# Mutating a minibinder against NusB

The target is the transcription antitermination protein NusB from Alphaproteobacteria.

Target sequence: MSVGAKPGRAANGPNPRASARTLADTPRGAARLGAVQALYQIELSGGSPELILQEFLEHRLDEAIDGLSLGRADRALLGDLVEGVAAESASLDDMLAAVLAEDWPVERLETLLRVILRAGAYELGYRPEIPARATITEYVNLAQAFFDGKEPGMANGVLDHLAHSLRPEEFEDQDRKPDGPGGG

Starting binder sequence: MKKFKKKNFSVSDILAEMYKINPGDLSFDEMLNFIFRYALARMNSKDPDDYESMEEFYEKFKKYLKKKKKK

Co-folded model of the target and the binder:
Amino acid sequence: MSVGAKPGRAANGPNPRASARTLADTPRGAARLGAVQALYQIELSGGSPELILQEFLEHRLDEAIDGLSLGRADRALLGDLVEGVAAESASLDDMLAAVLAEDWPVERLETLLRVILRAGAYELGYRPEIPARATITEYVNLAQAFFDGKEPGMANGVLDHLAHSLRPEEFEDQDRKPDGPGGG
Amino acid sequence: MKKFKKKNFSVSDILAEMYKINPGDLSFDEMLNFIFRYALARMNSKDPDDYESMEEFYEKFKKYLKKKKKK
Repeated sequence: MSVGAKPGRAANGPNPRASARTLADTPRGAARLGAVQALYQIELSGGSPELILQEFLEHRLDEAIDGLSLGRADRALLGDLVEGVAAESASLDDMLAAVLAEDWPVERLETLLRVILRAGAYELGYRPEIPARATITEYVNLAQAFFDGKEPGMANGVLDHLAHSLRPEEFEDQDRKPDGPGGG
Repeated sequence: MKKFKKKNFSVSDILAEMYKINPGDLSFDEMLNFIFRYALARMNSKDPDDYESMEEFYEKFKKYLKKKKKK
């Protein structure tokens, strides 16, 4: 358990001694995948966000299949994503609509893609302590896990556009001051 | 929608197919869990052209559920 896992969990049990790292092995990555799963379930079933989140926190995250689990999920981030996206979905859809092409209204998006985009937009808008580039990368990687077509590229464009709009200062991080470390 | 079969990996198409083949074998929640666990396995694959088929992974998933029941 002290070392990373090998690719594919060659040894028996949940924690091989060597590893290739995946999204699920980081606390935030696991939280994002778990949150997207919960939000998708809410969207499709109309079930209670509170009950679904509780099932994830009490049982779902610790399930290991073929040695892979979401047990390392950052529970605070997971809870914030599920509850926040569910509570703010109308506002998040408005933010997405502002950057989507006119021919691609939010309601025409595939349901899981819409959930992924809402979660990314929520993080960009409500979690400023998380770098925008990290958020974009993680949600595009999630889209890549579920979509083989144009959807990951669209997700990247949408979230990047939104990030530039919401956090312009992060994209000005290359302040071209003449007095950089060497000169000054 | 059905034009996604080869080029797009669509969760909605997978759910529809599972419903036709195995109605009642898995709860709705476990069908979603299966799909997300398969997505996790695909993300963990180092060769995108040689990853496990959904049917092969489903057999592993069923074994997991059997062990979970403790029967």

All structures and outcomes described here are computed from a model, so they are plausible predictions that no measurement has confirmed.

## Step 1: L32T/F36Y

Together, L32T/F36Y in the binder's second helix are predicted to impair binding severely. In the starting design, binder L32 rests against target Y40 and Q41, while binder F36 sits among target L33, V36, Q37, Y40, L112 and F146. The mutant cannot be placed reliably on the target, so its new contacts are unknown.

Threonine is shorter and more polar than leucine, and tyrosine brings a hydroxyl into a largely hydrophobic pocket. Either change could plausibly disturb the packing, and this step does not separate them. The starting design is kept.

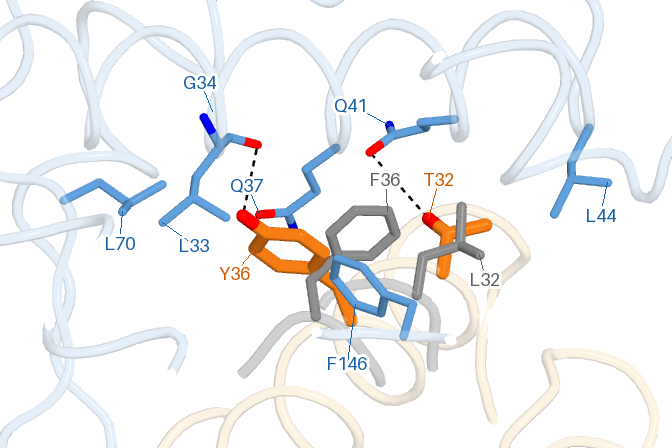
L32T/F36Y near target L33, Q37, Q41, L44 and F146, with old side chains in gray, new ones in orange and target residues in blue. Dashes in these pictures mark polar contacts in a single prediction; the text counts only contacts that most of the models share.

## Step 2: F36W/R37L

With F36W/R37L, at neighboring positions in helix 2, predicted binding is weaker than for the starting design. The tryptophan still meets target Q37, Y40, L112 and F146, but lacks the phenylalanine's contacts with target L33 and V36. The larger ring may be unable to settle as deeply.

Leucine at binder position 37 preserves the contact with target I65, but cannot replace the arginine's hydrogen bond to the backbone of target R60. The salt bridge from binder E30 to target R60 and the hydrogen bond from binder N33 to target Q37 also disappear. Either mutation could be responsible, and neither is kept.

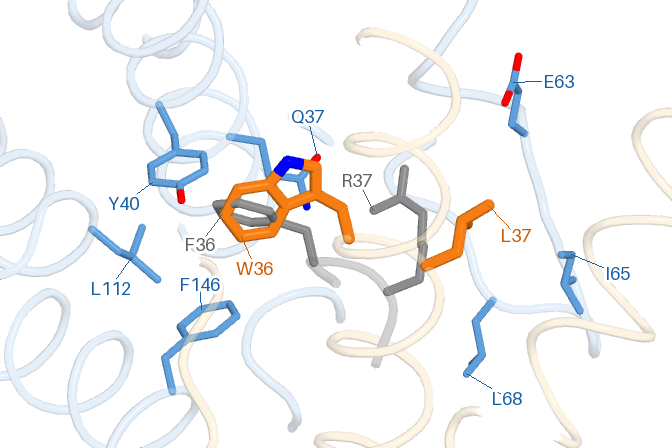
F36W/R37L beside target Q37, Y40, I65, L112 and F146.

## Step 3: R37H/L40V

The helix 2 pair R37H/L40V is expected to hurt binding. Histidine lies against target E63 and I65, without the arginine's hydrogen bond to the target R60 backbone, and binder E30 again loses its salt bridge.

Binder L40 reaches target A24, L33 and L68, whereas valine reaches only L33. A shorter side chain probably leaves this hydrophobic patch less well covered, although the paired change prevents assigning the result to it. The starting design remains the best design so far.

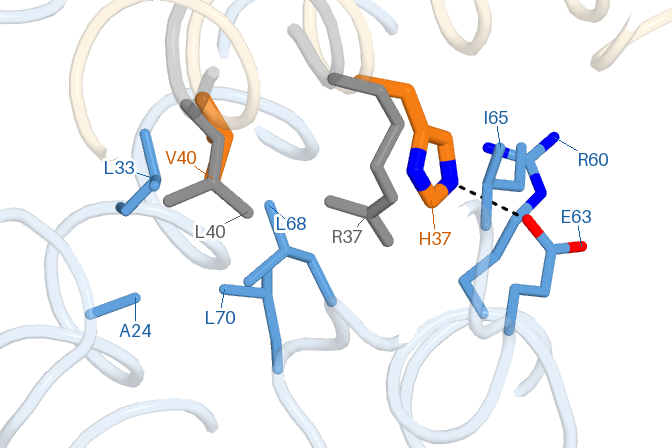
R37H/L40V with target A24, L33, R60, E63, I65 and L68.

## Step 4: F36K/Y64M

Predicted binding is far weaker after F36K/Y64M, which alters helices 2 and 3. Before the change, binder F36 fills the hydrophobic pocket and binder Y64 leans on target E63 and I65. Afterward, the model finds no trustworthy arrangement of the complex.

Burying a lysine among target L33, V36, L112 and F146 would strip water from a charged group without offering an opposite charge in return. That is a likely cost, but removing the tyrosine ring may contribute too. Both mutations are dropped.

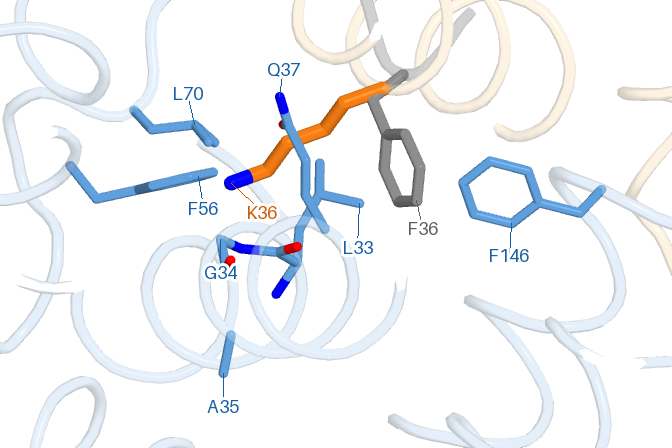
F36K shown with target L33, Q37, F56, L70 and F146.

## Step 5: N33Q

On its own, N33Q in helix 2 is predicted to impair binding. Binder N33 forms hydrogen bonds with target Q37 and E63 and sits against target R60. Glutamine retains only the contact with R60, whose salt bridge shifts from binder E30 to binder D29.

Glutamine carries the same amide as asparagine on a chain one carbon longer. The result suggests that this site is sensitive to reach, so that even a conservative substitution can misplace a polar group. The binder keeps N33.

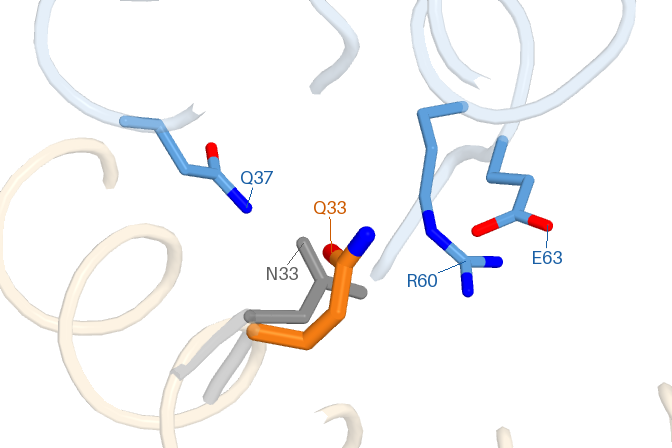
N33Q next to target Q37, R60 and E63.

## Step 6: A16N

The helix 1 mutation A16N is predicted to improve binding. Neither alanine nor asparagine at this position makes a lasting contact with the target, so direct contacts do not explain the result.

The differences lie elsewhere. Binder N8 gains a hydrogen bond through its backbone to target D148, binder L32 reaches target L44, and binder N44 forms a hydrogen bond to the backbone of target L23. Meanwhile, binder S12 loses its hydrogen bond to target E110, and binder F36 and L40 lose touch with target L112 and A24, respectively. A small shift in how the binder sits could account for this pattern. A16N is carried forward in the new best design so far.

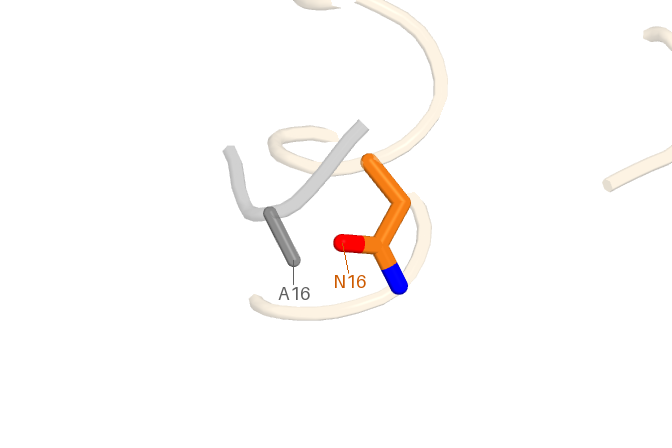
A16N on the binder, with no target residue near enough to be drawn.

## Step 7: R37P/F57D

Adding R37P/F57D to the A16N design is expected to hurt binding badly. In that design, binder R37 forms hydrogen bonds to the backbone of target R60 and E63, makes a salt bridge with E63 and lies along I65. Binder F57, in helix 3, only grazes target I65. The mutant has no dependable modelled position on the target.

Proline lacks the backbone NH that a helix needs internally, so it may distort helix 2. Aspartate puts a charge where an aromatic ring may have supported the binder's fold. These effects cannot be told apart here, and both mutations are discarded.

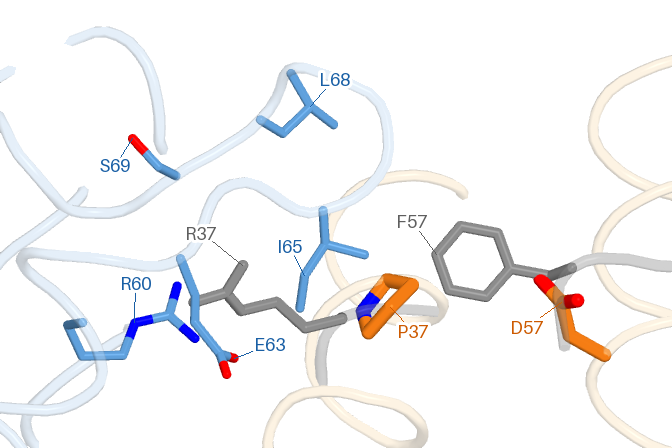
R37P/F57D near target R60, E63, I65 and L68.

## Step 8: N33H/M43A

N33H/M43A, both in helix 2, makes predicted binding much weaker than for the best design so far. Histidine keeps the hydrogen bonds to target Q37 and E63 and the contact with target R60. Alanine still touches target L23, but falls short of target A145, which methionine reaches.

Nearby, the salt bridges from binder E30 to target R60 and from binder R37 to target E63 are lost. The bulkier histidine may disturb this polar cluster, although the modest changes at the mutated sites hardly explain so large an effect. Neither mutation is retained.

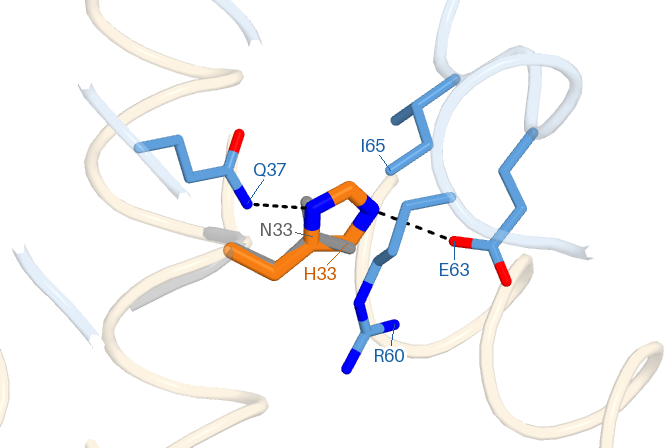
N33H among target Q37, R60, E63 and I65.

## Step 9: R37S

The single mutation R37S is expected to hurt binding. Serine makes only a glancing contact with target I65 and has none of the arginine's polar interactions with target R60 and E63. The links from binder N8 to target D148 and from binder E30 to target R60 also go.

Serine is probably too short to engage the target loop that carries E63 and I65. The A16N design stays in place.

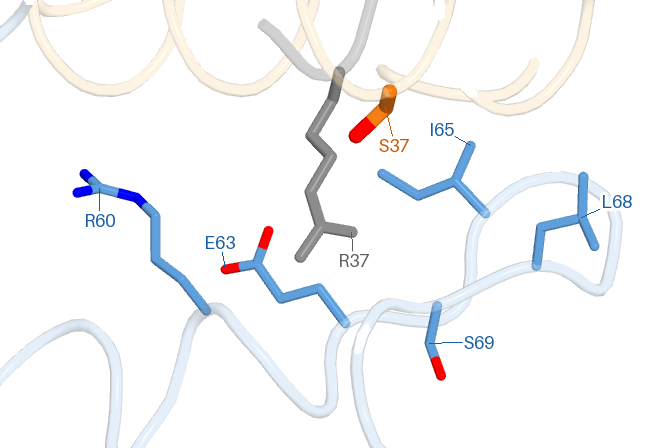
R37S alongside target R60, E63, I65 and L68.

## Step 10: R37F/M43A

For R37F/M43A, predicted binding is weaker. Phenylalanine covers target I65 but cannot supply the arginine's hydrogen bonds or salt bridge, and alanine at binder position 43 again gives up target A145. Binder F9 also loses its contact with target F146.

As with leucine in step 2, a purely hydrophobic group at position 37 may satisfy only part of the target loop, but each case includes another mutation. This pair is set aside.

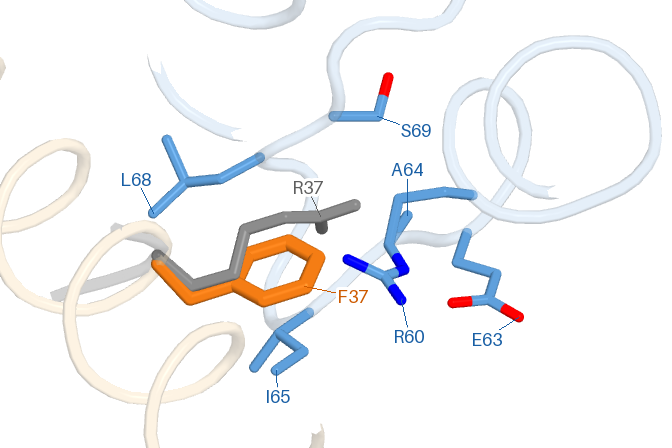
R37F facing target R60, E63, A64 and I65.

## Step 11: N33H

Tested alone, N33H is predicted to impair binding severely. Histidine keeps the contact with target R60 and the hydrogen bond to target E63, but here loses the bond to target Q37. Binder E30 and N8 also lose their links to target R60 and D148, respectively.

N33H is therefore enough to produce a large setback like that of step 8, without M43A. The missing Q37 bond cannot be the whole reason, since it survives in that step. Taken with N33Q, the likelier reading is that larger side chains fit this polar site poorly. The mutation is not adopted.

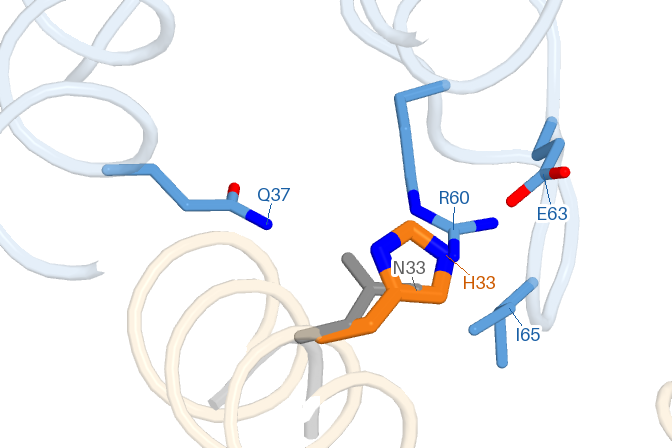
N33H with neighboring target residues Q37, R60, E63 and I65.

## Step 12: F57L

In helix 3, F57L is expected to hurt binding. Phenylalanine and leucine each merely brush target I65, so their direct contacts offer little explanation.

Elsewhere, binder F34 and F36 gain contacts with target I65 and L112, and binder R37 gains a hydrogen bond to target Q37. Binder L32 loses target L44, and binder E30 loses its salt bridge. The ring at position 57 may help hold the binder's helices in a suitable arrangement, and it is kept.

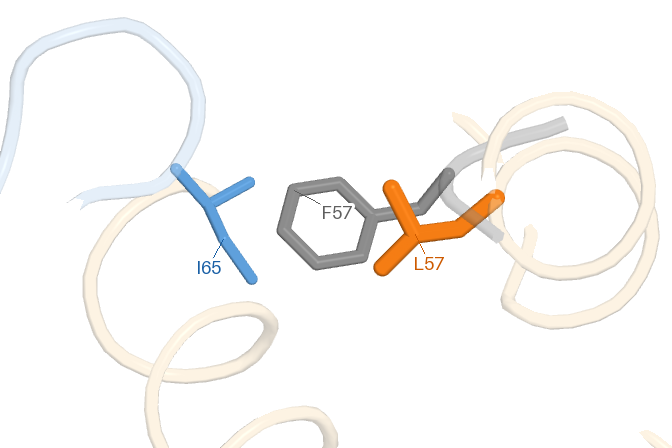
F57L close to target I65.

## Step 13: V11P/L32I

With V11P/L32I, in helices 1 and 2, predicted binding is stronger than for the A16N design. Binder V11 touches target Y40 in that design, whereas proline nestles against target L112, F146 and F147. Isoleucine at position 32 keeps the leucine's partners, target Y40, Q41 and L44.

Around the proline, binder K6 now meets target D148, binder S10 meets target E110, and the backbone of binder S12 forms a hydrogen bond with E110. In exchange, the links from binder N8 to target D148 and from binder F9 to target F146 are lost, as is the salt bridge from binder R37 to target E63.

Proline is generally well tolerated at the start of a helix, where this one sits, and it may steady the backbone while presenting a hydrophobic ring. Still, neither mutation is tested alone, so the credit belongs to the pair. Both join A16N in the best design so far.

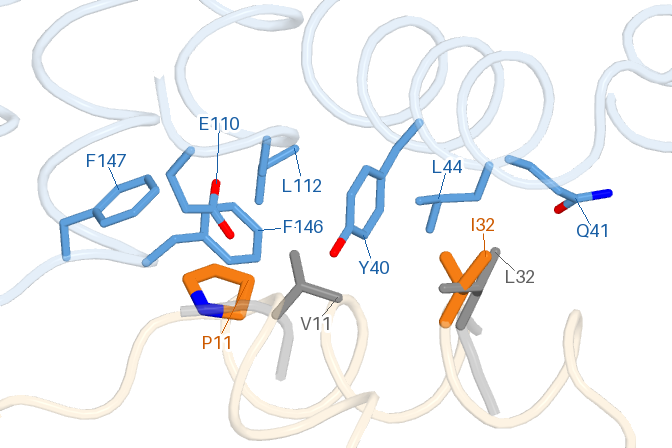
V11P/L32I with target Y40, Q41, L44, E110, L112, F146 and F147.

## Step 14: R37H

Introducing R37H into the updated design leaves predicted binding essentially unchanged. Here the arginine forms hydrogen bonds to the backbone of target E63 and L68 and rests on target I65. Histidine gives up those bonds but lies against both E63 and I65.

Binder L40, N44 and F57 gain contacts with target S69, L68 and I65, respectively, which may compensate. Binder E30 loses its salt bridge to target R60 along with its unfavorable closeness to target E63, so losing that bridge does not always signal a setback. The result also casts suspicion on L40V in step 3, though the surrounding design differs. With no clear gain, R37 stays.

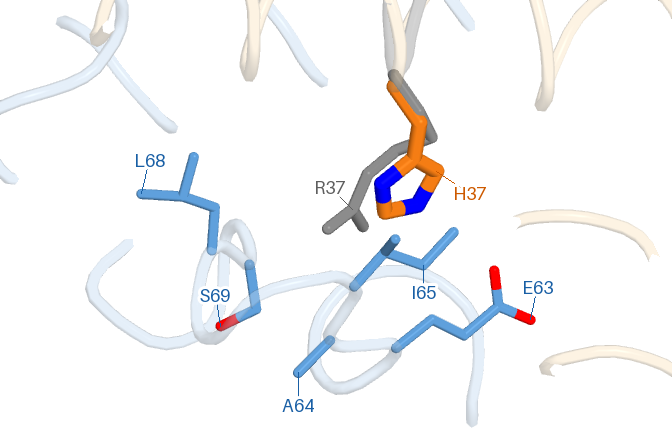
R37H beside target E63, I65, L68 and S69.

## Step 15: L15Y

The helix 1 mutation L15Y is predicted to impair binding. Binder L15 lightly touches target Y40 and L44, while tyrosine makes no persistent contact with the target. Binder K6 loses its contact with target D148, and both the binder S10 contact and the S12 backbone hydrogen bond to target E110 disappear.

These interactions appeared in step 13, which suggests that the larger ring displaces the start of helix 1 and the loop before it. L15 is retained.

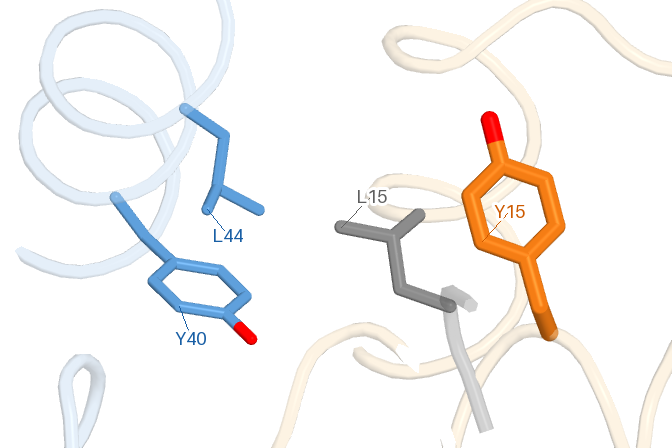
L15Y near target Y40 and L44.

## The resulting design

The best design overall carries V11P/A16N/L32I. Its predicted binding is far stronger than that of the starting design, and its interface is modelled with confidence.

Final binder sequence: MKKFKKKNFSPSDILNEMYKINPGDLSFDEMINFIFRYALARMNSKDPDDYESMEEFYEKFKKYLKKKKKK

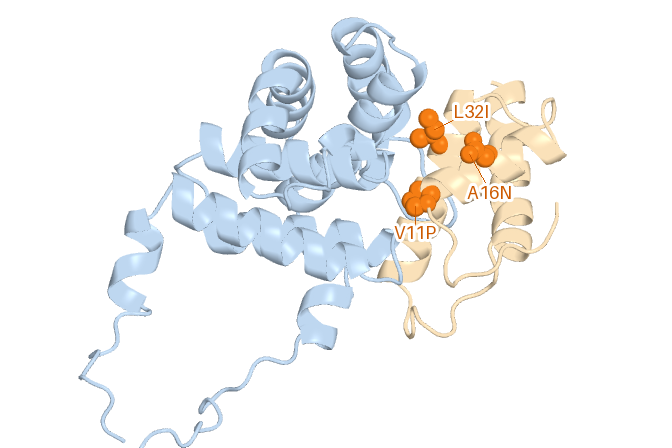
The whole final complex, with the target in pale blue, the binder in pale orange and the side chains of V11P/A16N/L32I as orange spheres.

## What NusB wants from a binder

The predictions favor a hydrophobic face on helix 2, centered on binder F36 in the pocket lined by target L33, V36, Y40, L112 and F146. Around it, they favor isoleucine or leucine at binder position 32, leucine at 40 and methionine at 43. Designs with shorter or more polar residues at these sites, or tryptophan at 36, fare worse, although all of that evidence comes from paired mutations.

At the polar edge, the preference is for asparagine at binder position 33, bonding to target Q37 and E63. Position 37 appears to need a side chain that engages both target E63 and I65, as arginine does and as histidine does about equally well in the final background.

In helix 1, the predictions favor P11 against target L112, F146 and F147, in combination with I32. They also favor binder L15, N16 and F57, which matter despite little or no direct contact. The changes they most clearly advise against are glutamine or histidine at binder position 33, serine at 37, tyrosine at 15 and leucine at 57. A charge in the central pocket or a proline within helix 2 is probably best avoided as well.